# Editing a minibinder against ATP synthase subunit delta

Our target is ATP synthase subunit delta from Bacilli: MNRKYVVARTYGKALFTEAIQLKSVSEIYQEMLQLREVYRQVPDLGDILSDDRLTVYEKVNIVKDLENSFSDTVGKFIHTVYDYGRMNEMPAIIDEFEHLYYEQFGIIVVDVTTAVALNMDQRHDLEERLAIQFHANKVVIRPKINPSIMGGMVIESEHRVIDQSIRNELSEIHAALLK

Our starting design is a minibinder of 77 residues: MREKLRKLRLEIMYVIALAKLEAKAEKQGEEPFTEEEKEALAEIVKRYFERYGDRHLNFSDEEDRRFVREEFEKLLA

Here is the predicted structure of the unmutated complex.
């Protein structure tokens, strides 16, 4: 059993459940994104906070910097994760919170492969069209570029794959993107 | 080790400050920070940390907002 997934599920679900009770899910999600960015820009952060060669005082100063940068709820959550020695698992905890957030709000994540990058308008239009087709409240596109497909797009989600070979079957999406 | 930790705390403060300011700009329909603006913010955070020590840059604090605004005017003028 992978201990990392168990911890991420436990802590992520606990925070999400509290966020629901406080009716602050969207606000807390935004803070989770900000915290994820800290870990992305400071990739050693979890290892530093787990390094027993540092004094407790030195680690606490960094943790207090994090706690004081966010809401009371997220600050207390960070404190708890630190107290249980799980700061190096925070990215996975954030991933689980995000997964629950997407499930709660009907958000579907879709990988879209194109031969050339989509501009912002094309991406926005495609997200709107895919939300209708997938019967979702919102679609979030993760763009991928693969010149080998030559043209059109490959659309993948957890539930299905839509290949370029289906361009005639998806004429509404094609027409919307071109009009 | 202590100098490394000081640099780490400074970088954390910068990353959070940038994330919060860009979220505000997006809510107001403004463009993300340019590279010049990002460089200026990094210097502002450094100056704040050097002047105030262990105090956090707090955008709910009017004096901290004034500090950031005035430093941007100096650096981007």
């Amino acid at each position: 059993m992978n201990r990392k997934y168990v911890v991420a599920r436990t802590y992520g679900k606990a925070l999400f459940t509290e966020a629901i009770q406080l009716k602050s899910v969207s606000e807390i999600y935004q803070e989770m994104l900000q915290l994820r960015e800290v870990y992305r820009q400071v990739p050693d952060l979890g290892d530093i906070l787990s390094d027993d060669r540092l004094t407790v005082y030195e680690k606490v100063n960094i943790v207090k910097d994090l706690e004081n940068s966010f809401s009371d709820t997220v600050g207390k959550f960070i404190h708890t994760v630190y107290d249980y020695g799980r700061m190096n698992e925070m990215p996975a905890i954030i991933d689980e919170f995000e997964h629950l957030y997407y499930e709660q709000f009907g958000i579907i994540v879709v990988d879209v492969t194109t031969a050339v990058a989509l501009n912002m308008d094309q991406r926005h239009d495609l997200e709107e069209r895919l939300a209708i087709q997938f019967h979702a409240n919102k679609v979030v596109i993760r763009p991928k570029i693969n010149p080998s497909i030559m043209g059109g797009m490959v659309i993948e989600s957890e539930h299905r794959v839509i290949d370029q070979s289906i361009r005639n079957e998806l004429s509404e999406i094609h027409a919307a993107l071109l009009k | 080790m202590r100098e490394k930790l000081r640099k780490l705390r400074l970088e954390i403060m910068y990353v959070i400050a940038l994330a919060k300011l860009e979220a505000k700009a997006e809510k107001q329909g403004e463009e993300p920070f340019t590279e010049e603006e990002k460089e200026a913010l990094a210097e502002i955070v450094k100056r704040y940390f050097e002047r105030y020590g262990d105090r956090h840059l707090n955008f709910s604090d009017e004096e901290d907002r004034r500090f950031v605004r005035e430093e941007f005017e100096k650096l981007l003028a």

Every structure and binding effect we discuss is computed, and none is measured in a laboratory.

Let's begin with the site, which is mostly helical. The target offers a nonpolar patch that includes Val38, Val42 and Ile48, bordered by polar residues such as Gln34, Gln41, Glu58 and Asp65. The binder lays its first helix across this patch, and a binder loop brings His56 up to the target's Asp65.

Each candidate is made from the best design so far, which we call the parent, and is compared with it.

## The first helix near the target's Val42

We start with L8D and A19L. Introduced into the parent, they produce a large predicted loss in binding. Beforehand, the binder's Leu8 rests on the target's Val42 and Ile48, and its Ala19 on the target's Gln34. Afterward, the binder cannot be placed reliably. A short, charged aspartate may suit that nonpolar surface poorly, but the bulkier leucine could also be responsible.

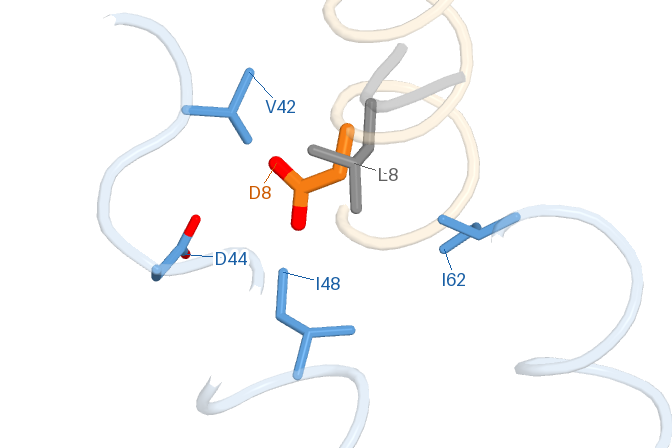
L8D beside the target's Val42, Asp44, Ile48 and Ile62, with the old side chain gray, the new one orange and target residues blue. In every panel, a dashed line is a polar contact in that particular model; the text follows the consensus of the predictions, so the two can differ.

As a result of R2K and E11Q, predicted affinity is neither appreciably gained nor lost. Binder position 2 makes no lasting contact as arginine or lysine. Gln11 touches the target's Val42, as the glutamate does, and adds a hydrogen bond to the backbone of the target's Gln41. That bond may simply replace one to water. We keep the parent.

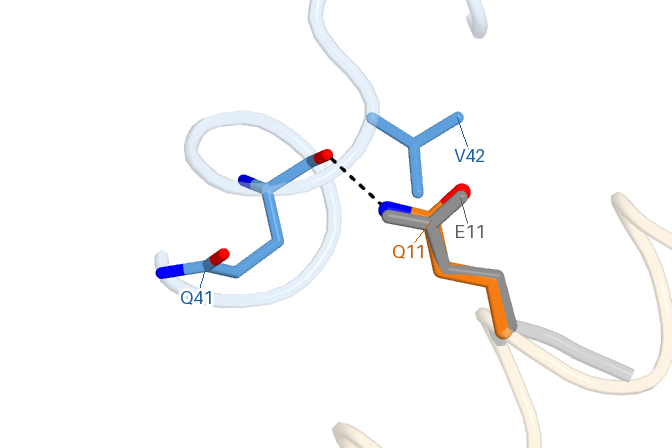
E11Q with the target's Gln41 and Val42.

Against the parent, E11F alone is predicted to make a far better binder. Where Glu11 touches only the target's Val42, the phenylalanine lies against both Val42 and Gln41. The ring plausibly covers the valine and the carbon stretch of the glutamine without the cost of stripping water from a charge. This candidate becomes the parent.

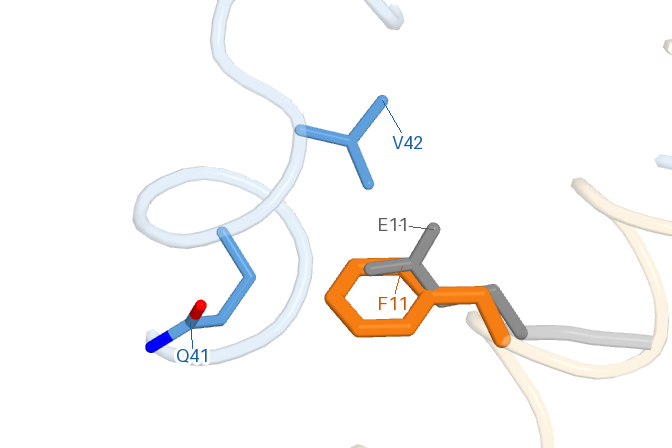
E11F with the target's Gln41 and Val42.

Together, L8F and F11Y probably impair binding severely. Phe8 keeps the leucine's partners and also reaches the target's Leu45 and Ile62, while Tyr11 keeps the target's Val42 but loses Gln41. Farther along, the binder's Ile12 comes off the target's Val38, and its Ile16 off the target's Phe70. Extra bulk may be unsettling the helix, though we can't say which ring is responsible. We take neither edit.

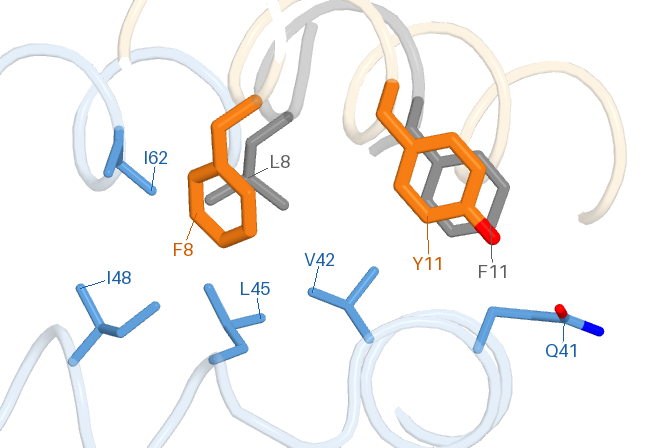
L8F and F11Y among the target's Gln41, Val42, Leu45, Ile48 and Ile62.

Carrying M1F and F11S, the binder forms a modelled interaction much weaker than the parent's. Phe1 gives up the methionine's contact with the target's Leu54, and Ser11 holds neither Gln41 nor Val42 on the target. Serine is presumably too small to stand in for the ring, but both losses could matter. The parent stays.

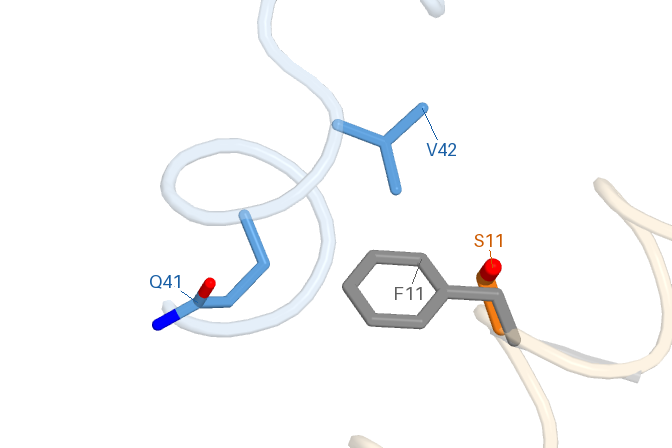
F11S with the target's Gln41 and Val42.

## Along the length of the first helix

The single edit I16W produces a steep drop in computed binding. In the parent, Ile16 sits against the target's Val38, Ser69 and Phe70. With tryptophan, no trustworthy arrangement of the complex emerges. The likely explanation is that this space cannot accept a large, rigid double ring, and we keep isoleucine.

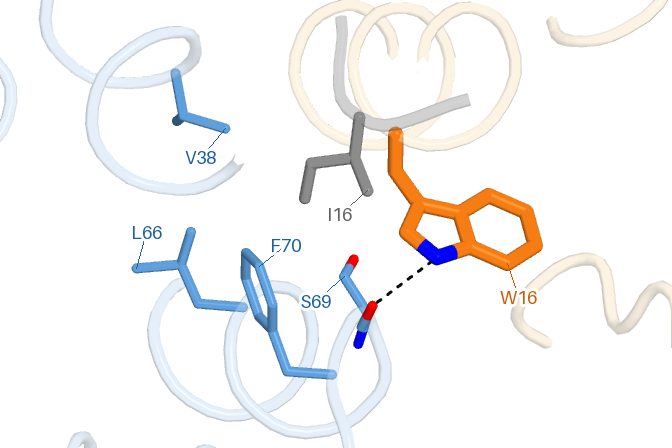
I16W with the target's Val38, Leu66, Ser69 and Phe70.

With R9Q and V15I, a great deal of predicted affinity is lost. The parent's Arg9 touches the target's Asn61 and forms a salt bridge with its Asp65, while the parent's Val15 meets the target's Glu37, Val38 and Gln41. The candidate has no dependable placement. Glutamine removes the positive charge and isoleucine adds bulk, and either could hurt. Both edits are dropped.

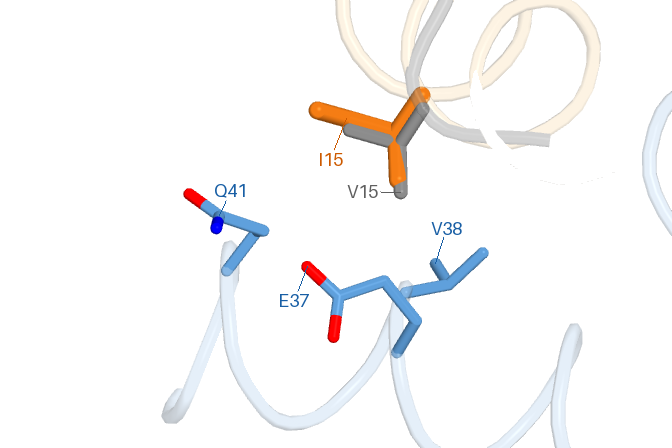
V15I with the target's Glu37, Val38 and Gln41.

R2Q and L5K are predicted to leave us a far poorer binder. This parent's Arg2 has no stable partner, but its Leu5 lies against the target's Leu54 and Glu58. You might expect lysine to pair with that glutamate, yet the model finds no convincing bound position. Losing the leucine's nonpolar surface is one possible cause, although R2Q is not excluded. The parent stands.

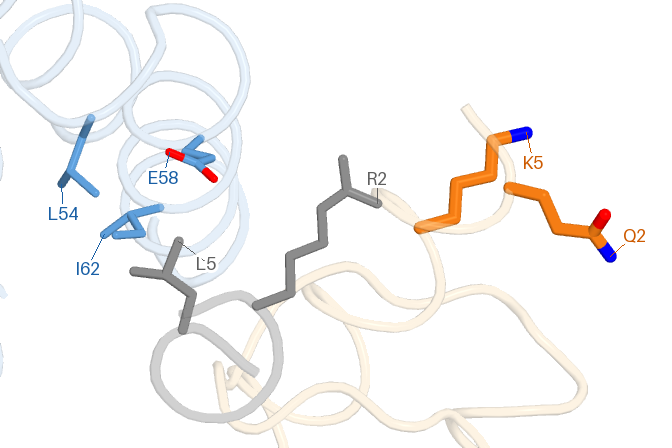
L5K and R2Q, laid onto the parent's pose, with the target's Leu54, Glu58 and Ile62.

F11Q with A23L probably weakens binding a great deal. Gln11 touches the target's Val42 and trades the ring's packing against the target's Gln41 for a backbone hydrogen bond. Leu23 reaches the target's Gln30, where alanine has no regular contact. Glutamine at 11 looks no better than glutamate in our earlier comparison, so losing the ring is the likely cost. We keep Phe11 and Ala23.

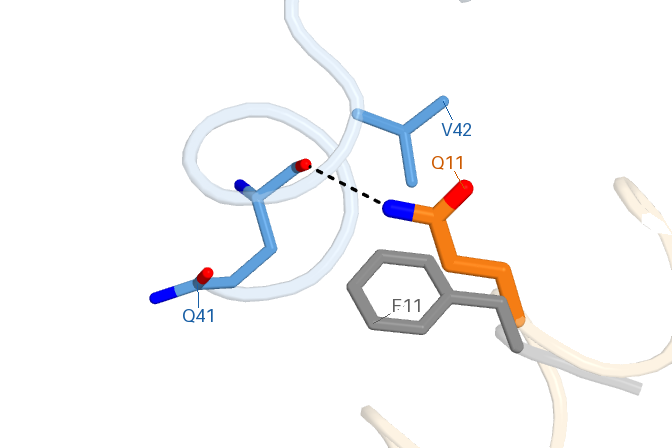
F11Q with the target's Gln41 and Val42.

## Around the target's Arg53 and Ile62

Carrying K4R and L5Y, the binder forms a predicted interaction stronger than the parent's. Arg4 just grazes the target's Arg53, whereas Lys4 has no settled contact. Tyr5 exchanges the target's Leu54 for Ile62, keeps Glu58, and hydrogen bonds to Asn61. Its ring and hydroxyl seem suited to a boundary between nonpolar and polar surface, though the two edits aren't separated. Neighbors adjust too: the binder's Leu8 and Ile12 now reach the target's Ile62, while its Met1 leaves the target's Leu54. Both edits go forward.

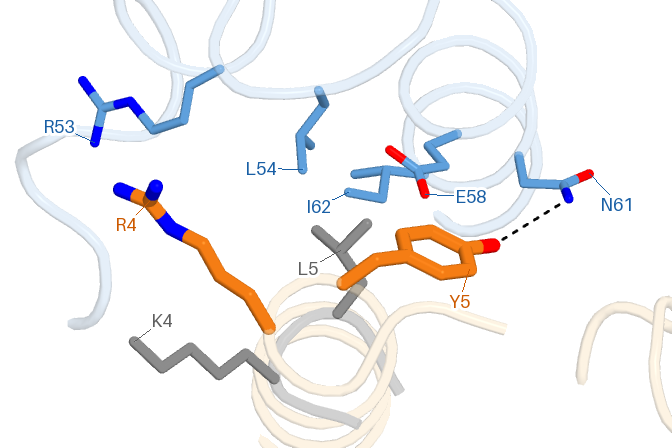
L5Y and K4R with the target's Arg53, Leu54, Glu58, Asn61 and Ile62.

Introduced into this parent, L8E and V15A produce a gain in computed binding. Glu8 retains the leucine's contact with the target's Ile48, gives up Ile62, and forms a salt bridge with Arg53. Ala15 keeps the target's Gln41 but lets go of Val38, and the binder's Ile12 picks up the target's Val42 and Leu45. Glutamate, longer than aspartate, may be able to pack while carrying its charge out to the arginine, and alanine may let the helix settle. We carry both forward without dividing the credit.

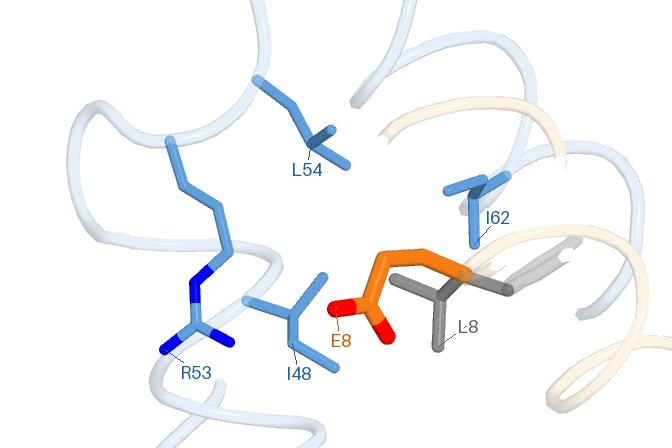
L8E with the target's Ile48, Arg53, Leu54 and Ile62.

## The edges of the site

As a result of L57N, expected affinity falls sharply. In the binder's loop, Leu57 only brushes the target's Ser69, and Asn57 only brushes the target's Asn68, so the local contacts don't explain it. Elsewhere, the binder's Lys20 gains packing, but its Glu22 comes close to the target's Glu37. Repulsion between those negative charges might contribute. We keep leucine.

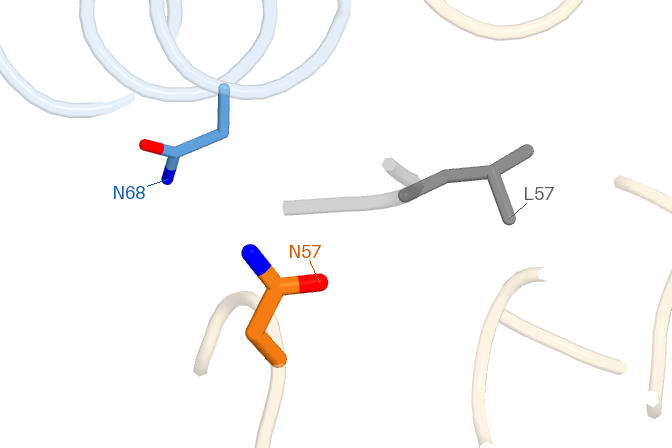
L57N near the target's Asn68, with the parent laid onto the new pose.

Against the parent, R4H is predicted to leave binding about unchanged. Histidine lies against the target's Arg53 and Leu54, just as arginine does. The binder's Tyr5 gains the target's Leu54, and its Glu8 loses the salt bridge, which suggests that this bridge is dispensable or readily offset. Arg4 stays.

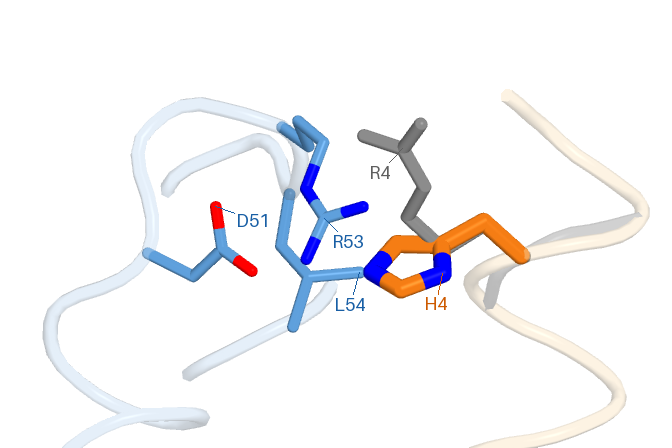
R4H with the target's Asp51, Arg53 and Leu54.

M13Y and A19H probably impair binding greatly. Met13 skims the target's Asp65, whereas Tyr13 leans on the target's Ile62. Ala19 touches the target's Glu37, whereas His19 meets the target's Gln34, Val38 and Phe70 and hydrogen bonds to its Ser69. But the whole binder shifts: its Arg2 loses a salt bridge to the target's Glu58, and its Arg4 leaves the target's Arg53 and Leu54. New contacts at one end of the helix apparently come at the expense of the other. We keep the parent.

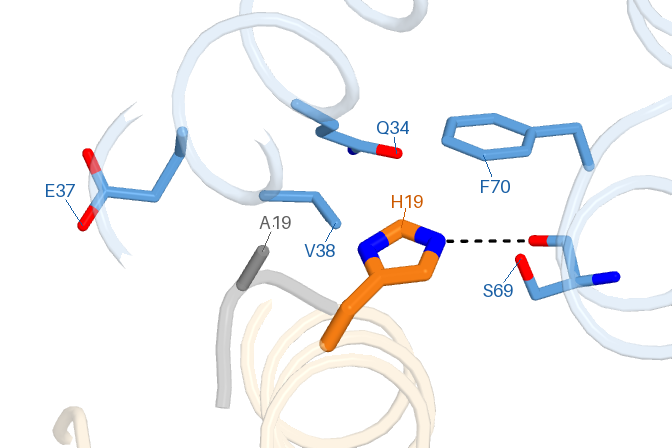
A19H with the target's Gln34, Glu37, Val38, Ser69 and Phe70.

## The central patch and the neighboring loop

Carrying E8Y and I16V, the binder forms a modelled interaction that roughly matches the parent's. Tyr8 keeps the target's Ile48 and swaps the salt bridge for contact with the target's Leu54. Val16 holds the target's Val38 but, unlike isoleucine, falls short of Asp65 and Leu66. Both edits may be mild, or their effects may cancel. Neither is adopted.

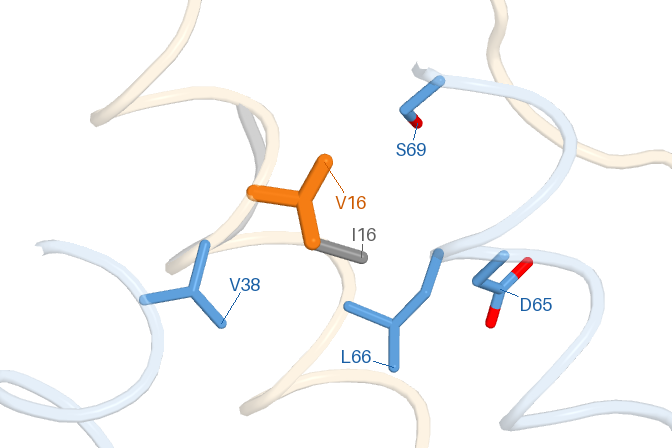
I16V with the target's Val38, Asp65, Leu66 and Ser69.

Introducing F11L and I12R produces a large loss in predicted binding. The parent's Ile12 nestles among the target's Val42, Leu45, Ile48 and Ile62, and its Phe11 covers the target's Gln41 and Val42. The candidate cannot be positioned with any certainty. Burying arginine in such a nonpolar pocket is likely costly, and removing the ring may add to that. We discard both.

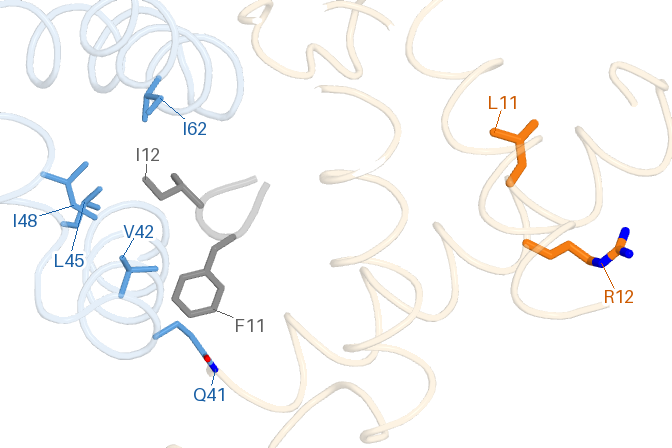
I12R and F11L, laid onto the parent's pose, with the target's Gln41, Val42, Leu45, Ile48 and Ile62.

With A19H and H56E, much of the computed affinity is lost. The parent's Ala19 touches the target's Glu37, and its His56 lies against the target's Asn61, Lys64, Asp65 and Asn68, hydrogen bonding to the aspartate. We get no reliable complex for the candidate. Glutamate could repel that aspartate, but A19H also appears in an earlier loss, so the cause stays open. The parent is retained.

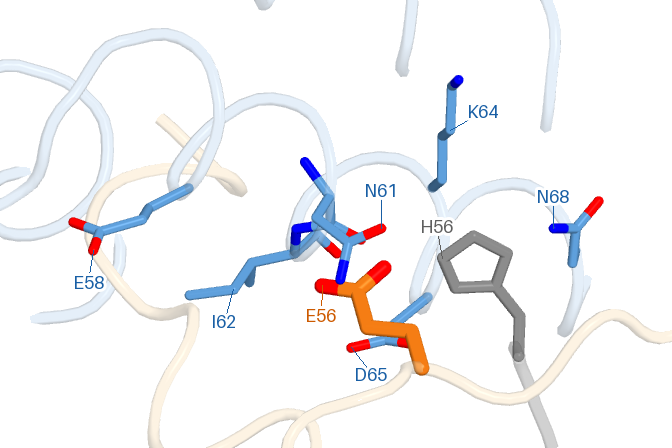
H56E, laid onto the parent's pose, with target residues including Asn61, Lys64, Asp65 and Asn68.

I12V probably makes little difference to binding. Valine keeps the target's Val42 and Ile62 but no longer reaches Leu45 or Ile48, and the binder's His56 loses its packing against the target's Asp65. The pocket seems to tolerate a slightly smaller side chain that is still nonpolar. We keep isoleucine.

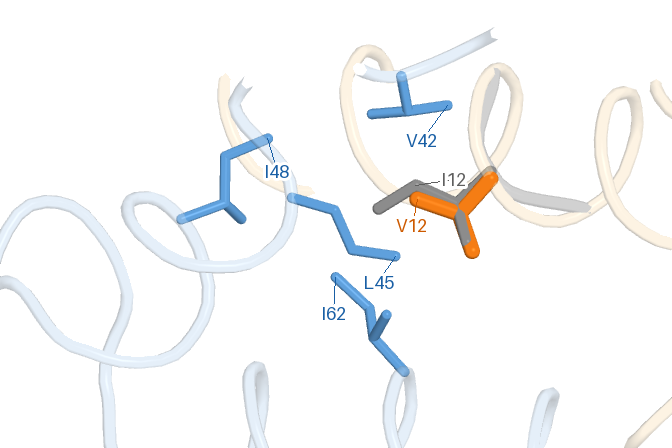
I12V with the target's Val42, Leu45, Ile48 and Ile62.

## The whole interface

The best design overall carries K4R, L5Y, L8E, E11F and V15A. It is predicted to bind far better than the start, and its interface is modelled with confidence.

Here is its sequence: MRERYRKERLFIMYAIALAKLEAKAEKQGEEPFTEEEKEALAEIVKRYFERYGDRHLNFSDEEDRRFVREEFEKLLA

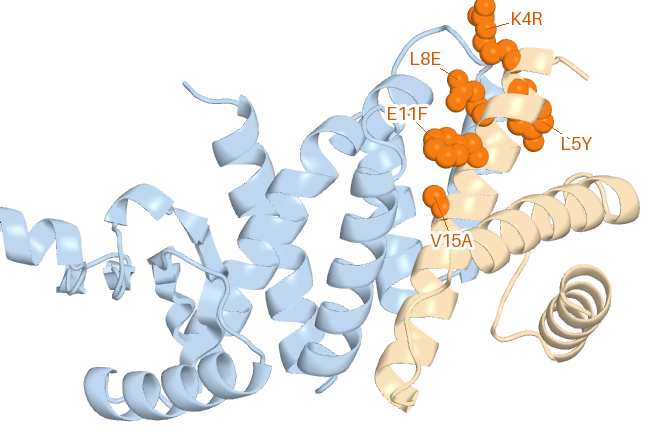
The final complex, with the target pale blue, the binder pale orange and side chains that differ from the start as orange spheres.

So what does this target want from a binder? At the center, the predictions favor a nonpolar helical face. Phenylalanine at binder position 11, over the target's Gln41 and Val42, is the one gain we can trace to a single edit. Binder positions 12 and 16 favor branched aliphatic side chains, facing the target's Ile62 and Val38 respectively, with valine apparently tolerated in place of isoleucine.

Around that center, the predictions favor the binder's Tyr5 by the target's Asn61, its Arg9 and His56 by the target's Asp65, and small residues at binder positions 15 and 19, though all of this rests on paired edits. There is more freedom at binder position 4, where arginine or histidine serves, and seemingly at 8, with glutamate or tyrosine.

The predictions argue against tryptophan at binder position 16 and asparagine in place of the binder's Leu57. Less directly, they argue against a charge at binder position 12 or an acid facing the target's Asp65. They also discourage bulk that adds local contacts while displacing the rest of the helix.